Side-chain swaps in an antibody Fv against a DUF4325 domain-containing protein

Target, from Gammaproteobacteria: MNSHKTIPVTTEFHPRPKGRYAKDAPGCEKSSGEVFRKQCLVPALREFDSVLVDLTGYNRYGRSFLDEAFGGLISREHFTKAELDKKLTVKHDDVESFISIINERIISAEENRLKE

Starting Fv: VH: EVKLHQSGAELVNPGASVKISCKAPGYDLTDDFLEWVKQRPGHGLEWIGEIFAYVNIINYNEKFKDKATFTADTSSNTAYMQLSSLTSDDSAVYYCAKFDRGYWGQGTTVTVSS VL: DIELTQSPSSMYASLGERVTITCKASQDVGNGINWFQQKPGKSPKTLIYHATYLADGVPSRFSGSGSGQDYSLIISSLEFEDMGIYYCLQDDGLPYTFGGGTKLELK

Here is the predicted structure of the unmutated complex.
């Protein structure tokens, strides 16, 4: 039996995610990409065989949020793209460009990791 | 303190165009949505539209789609709104804003003379 | 377009009074309601975003509540500096729309 976790971001994390770092502004200690990565993504990726992140329900994700949350899995938490390809799926039923941003940031973080 | 800095007041002739700038020292203005808002003297607020320049998403209020054009220059971290074919109805204070951050510019007054 | 109806359009209130301003949307906006204060000659200042979240630097006497179509801005104890015009904004559906405003004056 393969363990699986679905994270509906707007209901399990924050209805209006914003900011890169917890310290960016008041409220970012609950809404930012850094906080989402540390409190939701990393624990789920370590505990479960597969994780689906569902971004649906909010259409205003900033690039800095997505980069810190998902690119940060490699640059900050030291996952590899190969690991994420096996375990992580991200969707947004209404806005495909958020998925494109996430993929771009993961690829960029992997390229930087391989150059170290 | 003011987090968004707009260009100065404009006195312009009917039929002309004006270009309002919006700058955000200390953070990337193009990294999420920037809003443009109109307020006529003694009236309420109207949403003109928004731009997320990094991914080239632009949403105009249909009311303003033939009036306003949004652009951004990432090298100078500056967003622009151009208003065209100006009439007296375009005389207003115009704001740039980031609703999700609670930032508002100081406003730019446009006066269309006869 | 989603219509926002603010009530009242204007009001007088005394220092220390609890003030409630309402914003009714023509459809469910999923807590996509923001509240702004505008003083004469100044740009708007964000008070509340996403119906209930207090913006940076805003006094704790301000709060937001509501869900669905019905939202409120509450000032628990009115102070002299709270005079001005208050607006709601929905950012749930395009085009985004503002309420007509509520002018708050001290008695």
């Amino acid at each position: 039996m393969n363990s699986h976790k679905t994270i509906p971001v707007t209901t399990e994390f924050h209805p209006r995610p914003k900011g890169r770092y917890a310290k960016d502004a008041p409220g970012c200690e609950k809404s930012s990409g850094e906080v989402f990565r540390k409190q939701c993504l990393v624990p789920a990726l370590r505990e479960f065989d597969s994780v689906l992140v569902d971004l649906t329900g909010y259409n205003r994700y900033g690039r800095s949020f997505l980069d810190e949350a998902f690119g940060g899995l490699i640059s900050r938490e030291h996952f590899t793209k190969a690991e994420l390809d096996k375990k992580l799926t991200v969707k947004h039923d209404d806005v495909e460009s958020f998925i494109s941003i996430i993929n771009e940031r993961i690829i960029s973080a992997e390229e930087n990791r391989l150059k170290e | 303190e003011v987090k968004l800095h707009q260009s100065g007041a404009e006195l312009v002739n009917p039929g002309a165009s004006v270009k309002i700038s919006c700058k955000a020292p200390g953070y990337d203005l193009t990294d999420d949505f920037l809003e443009w808002v109109k307020q006529r003297p003694g009236h309420g607020l109207e949403w003109i539209g928004e731009i997320f320049a990094y991914v080239n998403i632009i949403n105009y209020n249909e009311k303003f789609k033939d009036k306003a054009t949004f652009t951004a220059d990432t090298s100078s971290n500056t967003a622009y709104m151009q208003l065209s074919s100006l009439t007296s109805d375009d005389s207003a204070v115009y704001y740039c804003a980031k609703f999700d951050r609670g930032y508002w510019g100081q406003g730019t007054t446009v006066t269309v003379s006869s | 377009d989603i219509e926002l109806t603010q009530s009242p359009s204007s009001m007088y209130a005394s220092l220390g009074e609890r003030v409630t301003i309402t914003c009714k949307a023509s459809q469910d906006v999923g807590n996509g309601i923001n509240w702004f204060q505008q003083k004469p000659g100044k740009s708007p200042k964000t008070l509340i975003y996403h119906a209930t979240y207090l913006a940076d630097g805003v006094p704790s006497r301000f709060s937001g509540s509501g869900s669905g179509q019905d939202y409120s801005l509450i000032i628990s104890s009115l102070e002299f500096e709270d005079m001005g015009i208050y607006y709601c904004l929905q950012d749930d559906g395009l085009p985004y729309t503002f309420g007509g405003g509520t002018k708050l004056e001290l008695k």

The site combined target loops bearing Pro15, Arg16, Lys18 and Arg60 with helical Arg63, Ile101 and Glu104. The binder's heavy chain (HC) and light chain (LC), each numbered sequentially, initially met the arginines with acidic and aromatic side chains. All structures and binding effects described here were computed, and none were measured.

The first mutant was HC Asp100→Ser. The aspartate, in CDR-H3, formed salt bridges with target Arg16 and Arg60 and hydrogen bonds with Lys18 and Tyr58. The swap was predicted to make the binder less potent. The complex could not be modelled reliably, but lost charge pairing was a plausible cause.

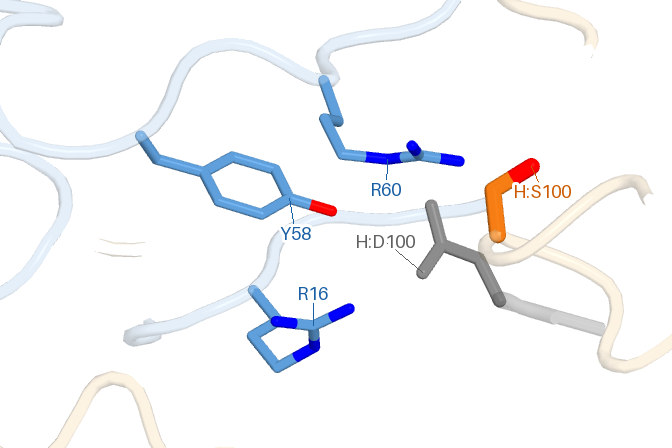
HC Asp100→Ser near target Arg16, Tyr58 and Arg60, with the old side chain gray, the new one orange and target residues blue. These views use one predicted model apiece and draw its polar contacts as dashes; only those that persist from model to model count as bonds in the text.

HC Asp100→Ser + LC Tyr53→Lys repeated that swap and replaced a CDR-L2 ring lying against target Pro15. The predicted interaction suffered. The binding geometry was again uncertain, and since Ser100 had already fared poorly alone, little could be concluded about the lysine.

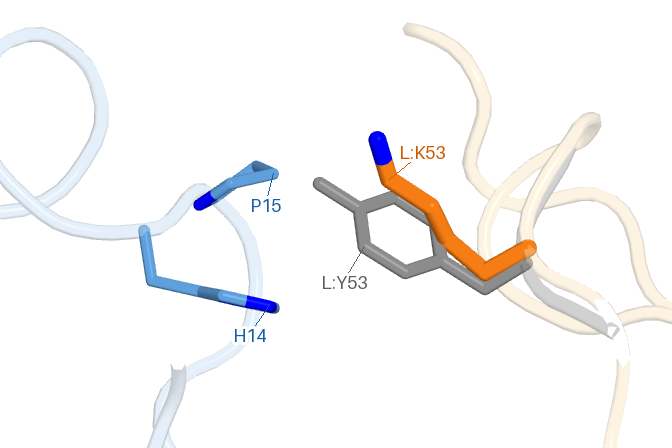
LC Tyr53→Lys near target His14 and Pro15, with the mutant laid onto the earlier pose.

In HC Arg101→Tyr + LC Leu94→Lys, the CDR-H3 arginine had only grazed target Ser64, and the CDR-L3 leucine had no lasting contact. This mutant was predicted to stick far better and became the working design. Tyr101 lay against target Lys18 and Ala25 and hydrogen-bonded to the Gly19 backbone, while Lys94 stayed unengaged. HC Phe33 and Phe52 reached target Phe98 and Ile101, although HC Glu35 and Glu50 lost their bridges to Arg60. A neutral ring probably suited this basic surface better than arginine, but neither swap was tested alone.

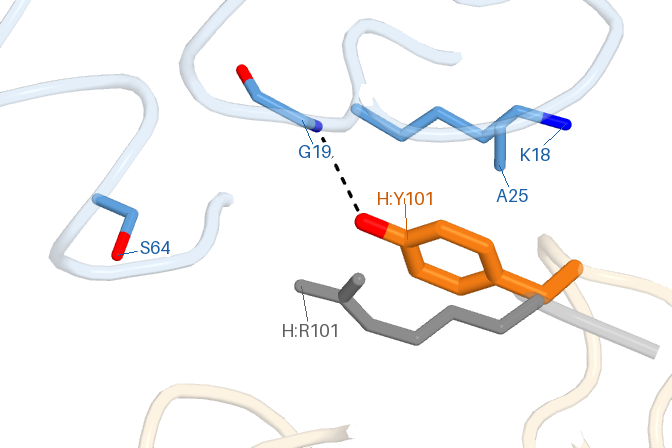
HC Arg101→Tyr beside target Lys18, Gly19, Ala25 and Ser64.

HC Asp100→His + HC Tyr101→Asp removed both the acid bridging target Arg16 and Arg60 and the ring against Lys18. It was a much weaker binder in the prediction, with no dependable placement on the target. Moving the negative charge one position along apparently could not replace the original pair.

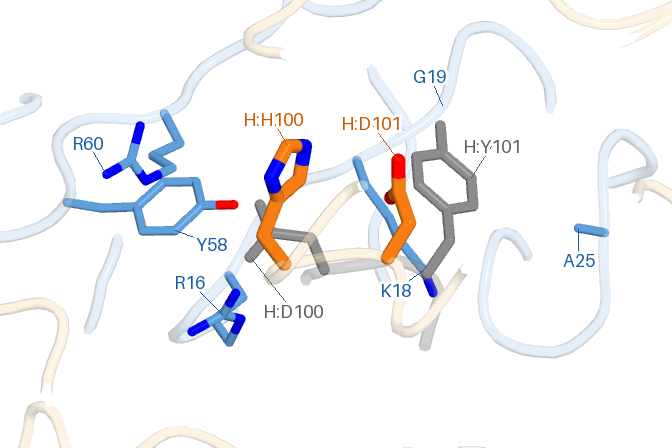
HC Asp100→His + HC Tyr101→Asp among target Arg16, Lys18, Gly19, Ala25, Tyr58 and Arg60.

HC Tyr101→Phe + LC Tyr96→Phe removed the hydroxyls from tyrosines that hydrogen-bonded to the target's Gly19 backbone and Arg60, respectively. Together the swaps sharply lowered predicted potency. No trustworthy complex emerged, but with both rings retained, at least one hydroxyl seemed to matter.

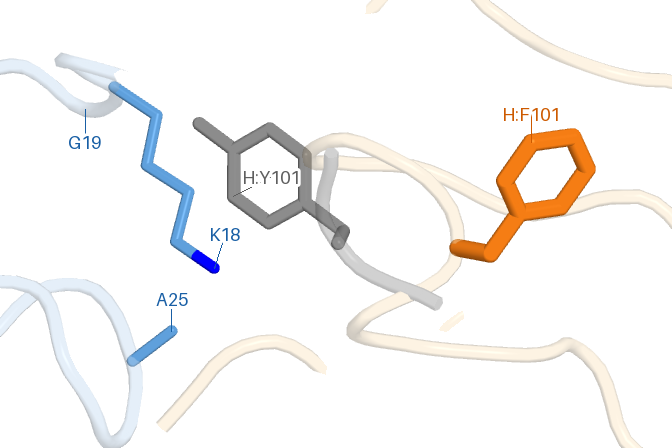
HC Tyr101→Phe beside target Lys18, Gly19 and Ala25.

LC Pro95→Thr changed a CDR-L3 residue that had no persistent contact. The modelled interaction benefited, and the swap entered the working design. Thr95 only brushed target Arg60, but the binder shifted: HC Glu50 regained its bridge to Arg60, HC Phe33 met Asn59, and HC Asp31 lost its hydrogen bonds to Ser64. Releasing proline's backbone constraint may have let the Fv settle differently.

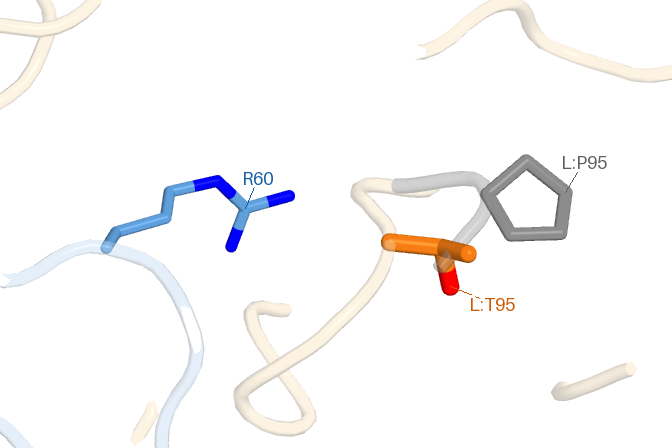
LC Pro95→Thr near target Arg60, with the old binder laid onto the new pose.

HC Phe33→Glu + LC Gly30→Ala replaced a CDR-H1 ring resting on target Asn59, Arg60 and Phe98, and a CDR-L1 glycine that skimmed Pro15. The mutant was expected to stick far worse than the working design. Ala30 met Pro15, but Glu33 kept only Arg60, without a salt bridge, and HC Phe52 lost Arg63. The partly hydrophobic patch probably favored a ring over a charge.

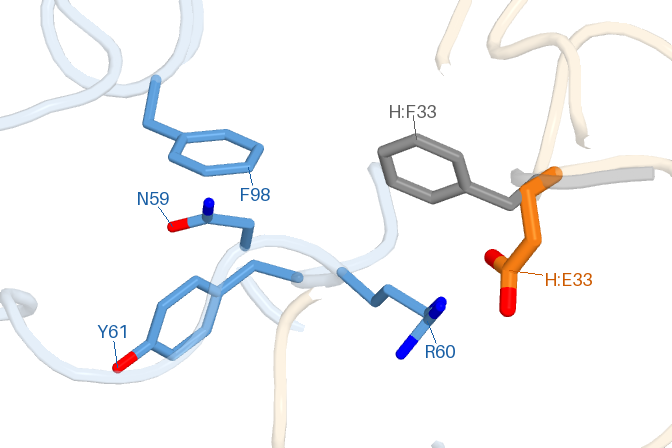
HC Phe33→Glu beside target Asn59, Arg60, Tyr61 and Phe98.

In HC Gly102→Ser + LC Lys94→Leu, the glycine had no stable contact, while the lysine by then shared a backbone hydrogen bond with target Arg60. The mutant was about as effective a binder by prediction and was not kept. Ser102 stayed unengaged, and Leu94 preserved the bond and touched target Asn59. Elsewhere, contacts were traded. The lysine side chain thus appeared dispensable.

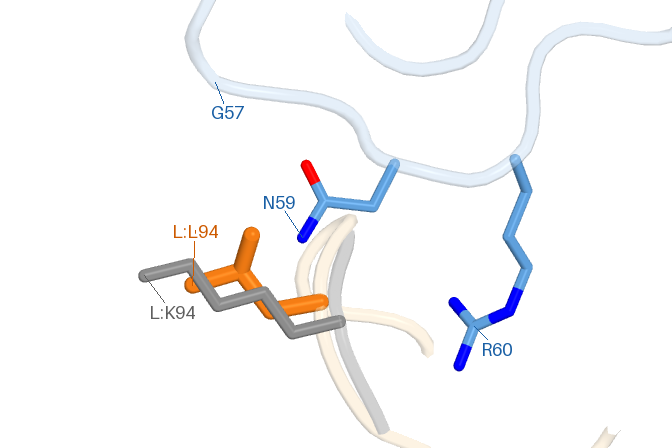
LC Lys94→Leu near target Gly57, Asn59 and Arg60.

LC Asp92→Asn neutralized a CDR-L3 residue sharing a backbone hydrogen bond with target Arg16. Predicted potency was essentially unchanged, and the working design stood. Asn92 only grazed Arg16, suggesting that neither this bond nor the charge contributed much.

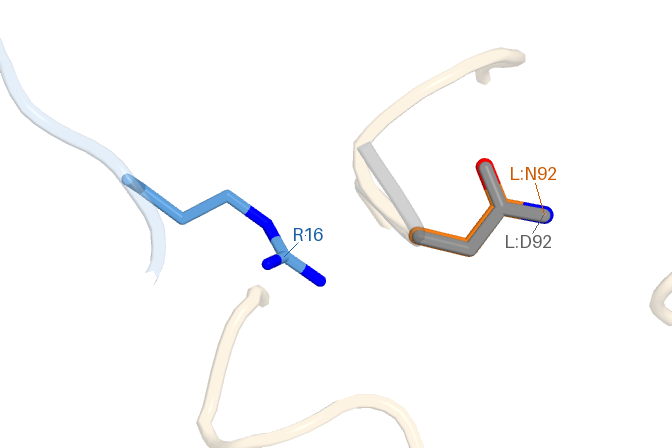
LC Asp92→Asn beside target Arg16.

LC His50→Leu + LC Lys94→Trp altered a CDR-L2 histidine lying against target His14 and Arg16, and the lysine bonded to Arg60. The computed interaction suffered. Leu50 retained both partners, while Trp94 kept the backbone bond and added target Asn59 and Asp94. These contacts did not explain the decline.

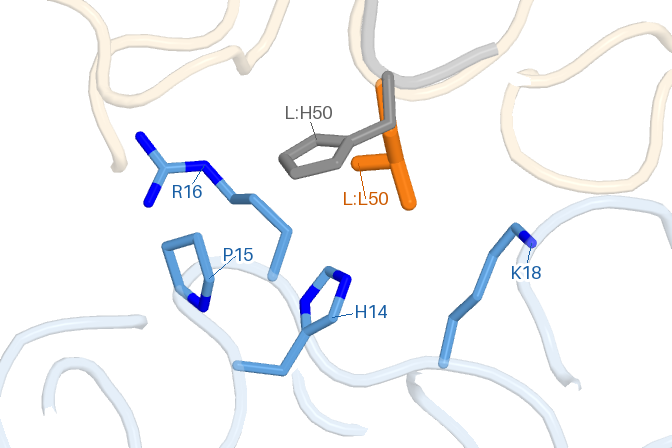
LC His50→Leu near target His14, Pro15, Arg16 and Lys18.

HC Phe52→Val + HC Tyr101→Leu removed a CDR-H2 ring pressed against target Arg63 and Ile101, and a tyrosine that now just skimmed Gly19 and Ser64. The mutant was predicted to stick much worse. Neither replacement held a contact, HC Phe33 lost Asn59 and Phe98, and HC Tyr54 packed less against Glu104. The smaller aliphatic side chains probably lacked the reach of the rings.

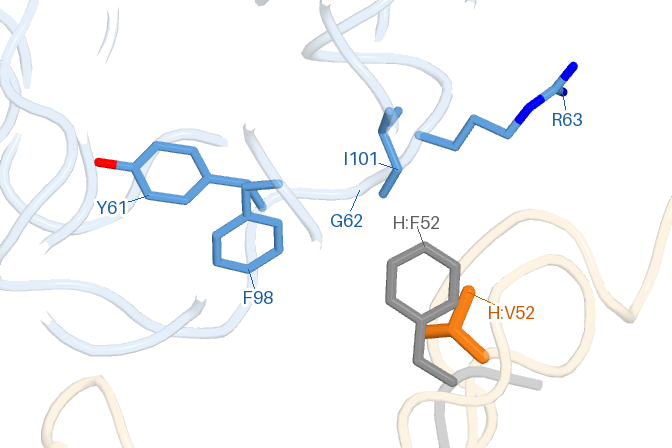
HC Phe52→Val near target Tyr61, Gly62, Arg63, Phe98 and Ile101.

HC Tyr54→His + HC Ile57→Val shortened two CDR-H2 residues: the tyrosine had hydrogen-bonded to target Arg63 and Glu104, and the isoleucine had touched Ser97. The result was a weaker predicted binder. His54 hardly reached Arg63, Val57 met target Val95 instead, and HC Asp31 lost its backbone bond to Arg63. Histidine was probably too short to span tyrosine's partners.

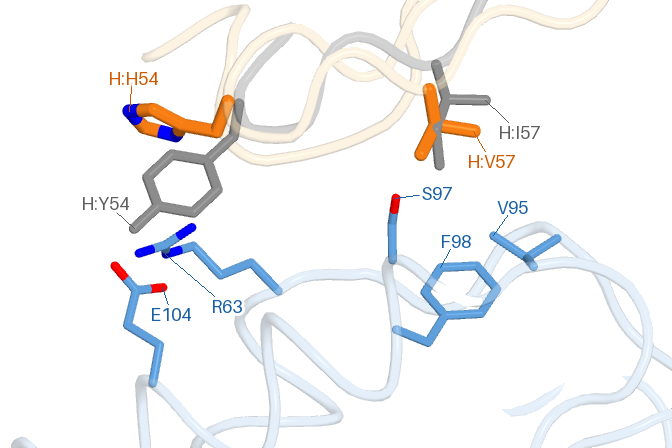
HC Tyr54→His + HC Ile57→Val near target Arg63, Val95, Ser97, Phe98 and Glu104.

In LC Val29→Tyr + LC Tyr96→Glu, the CDR-L1 valine had shared a backbone hydrogen bond with target Arg16, and the CDR-L3 tyrosine had rested on Arg60. The swaps reduced predicted potency. Tyr29 made no lasting contact, although Glu96 and HC Glu35 gained salt bridges to Arg60. The added charge pairing apparently did not offset the lost bond and ring.

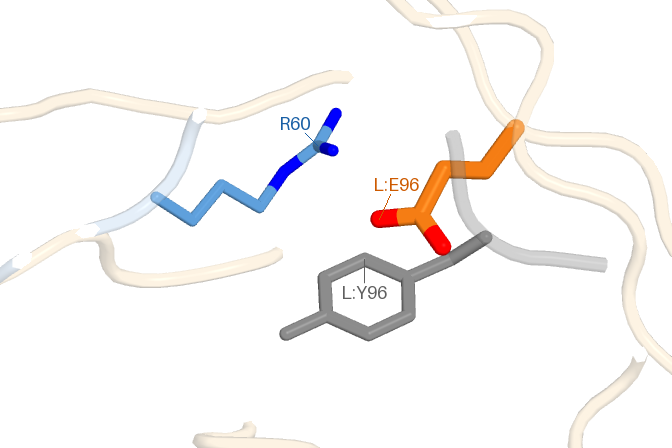
LC Tyr96→Glu beside target Arg60.

LC Asp91→Met + LC Tyr96→Asp replaced a CDR-L3 acid bridging target Arg16 and Arg60, along with that same tyrosine. The modelled interaction suffered badly. Met91 contacted Arg60 but not Arg16, while Asp96 bridged to Arg60 and HC Asp100 to Arg16. The placement of an acid seemed to count for more than its mere presence, though the missing ring may also have hurt.

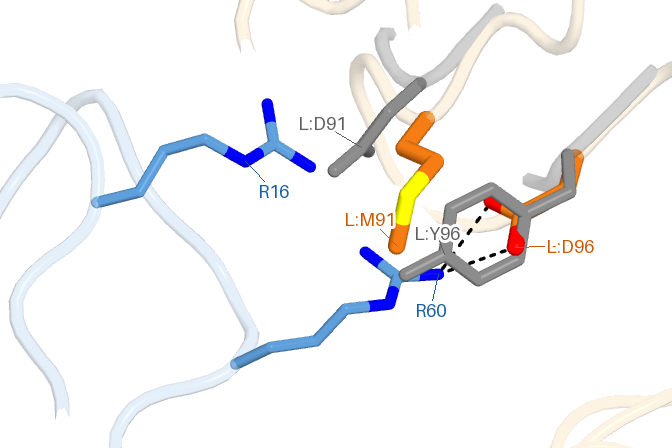
LC Asp91→Met + LC Tyr96→Asp near target Arg16 and Arg60, with the old binder laid onto the new pose.

LC Gly30→Asn + LC Tyr53→Asp changed the glycine skimming target Pro15 and the tyrosine now lying on Pro26 and Gly27. This mutant was predicted to stick better and became the working design. Asn30 packed against Pro15, and Asp53 bridged to target Lys30 despite the like charge of nearby Glu29. HC Glu35 also regained Arg60. The new charge pair and closer packing may both have helped.

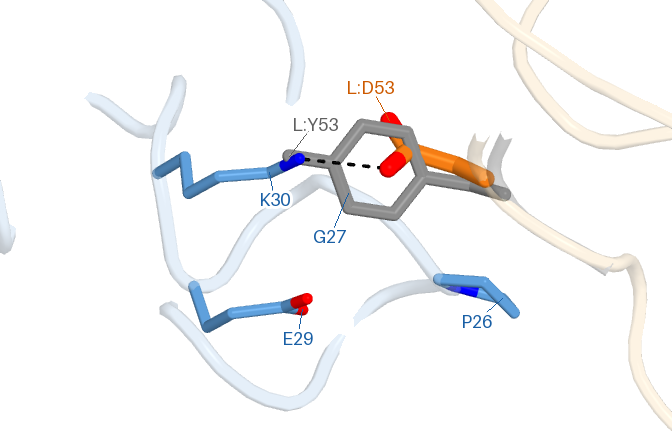
LC Tyr53→Asp beside target Pro26, Gly27, Glu29 and Lys30.

That design was the best overall, carrying HC Tyr101 with LC Asn30, Asp53, Lys94 and Thr95. Its interface was modelled with confidence, and its predicted binding was far better than the starting Fv's.

Final Fv: VH: EVKLHQSGAELVNPGASVKISCKAPGYDLTDDFLEWVKQRPGHGLEWIGEIFAYVNIINYNEKFKDKATFTADTSSNTAYMQLSSLTSDDSAVYYCAKFDYGYWGQGTTVTVSS VL: DIELTQSPSSMYASLGERVTITCKASQDVNNGINWFQQKPGKSPKTLIYHATDLADGVPSRFSGSGSGQDYSLIISSLEFEDMGIYYCLQDDGKTYTFGGGTKLELK

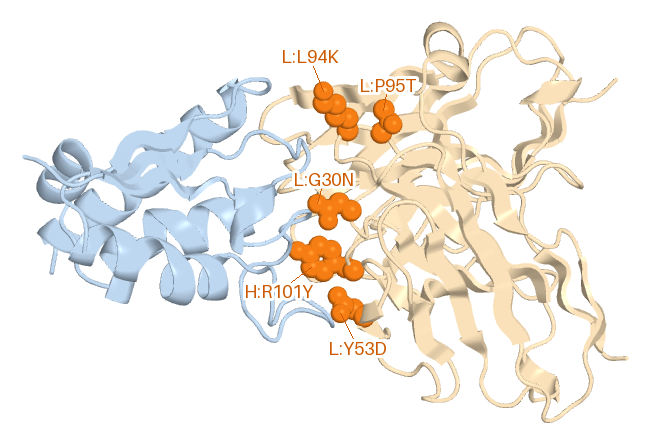
The final complex, with the target pale blue, the binder pale orange and side chains differing from the start as orange spheres.

The predictions favored a binder that met the target's basic residues with well-placed acids: LC Asp91 at Arg16 and Arg60, HC Glu35 and Glu50 at Arg60, HC Asp31 at Arg63 and LC Asp53 at Lys30. They also favored keeping HC Asp100, which ended beside Lys18. Aromatic rings were preferred at HC 33 and 52, over target Phe98 and Ile101, and tyrosines at HC 54, HC 101 and LC 96, facing Arg63 and Glu104, Gly19, and Arg60, respectively. Threonine was preferred to proline at LC 95, while LC 92 appeared tolerant. The changes to avoid were shrinking those rings or exchanging them for acids, even beside an arginine, although the evidence on individual rings came from paired swaps.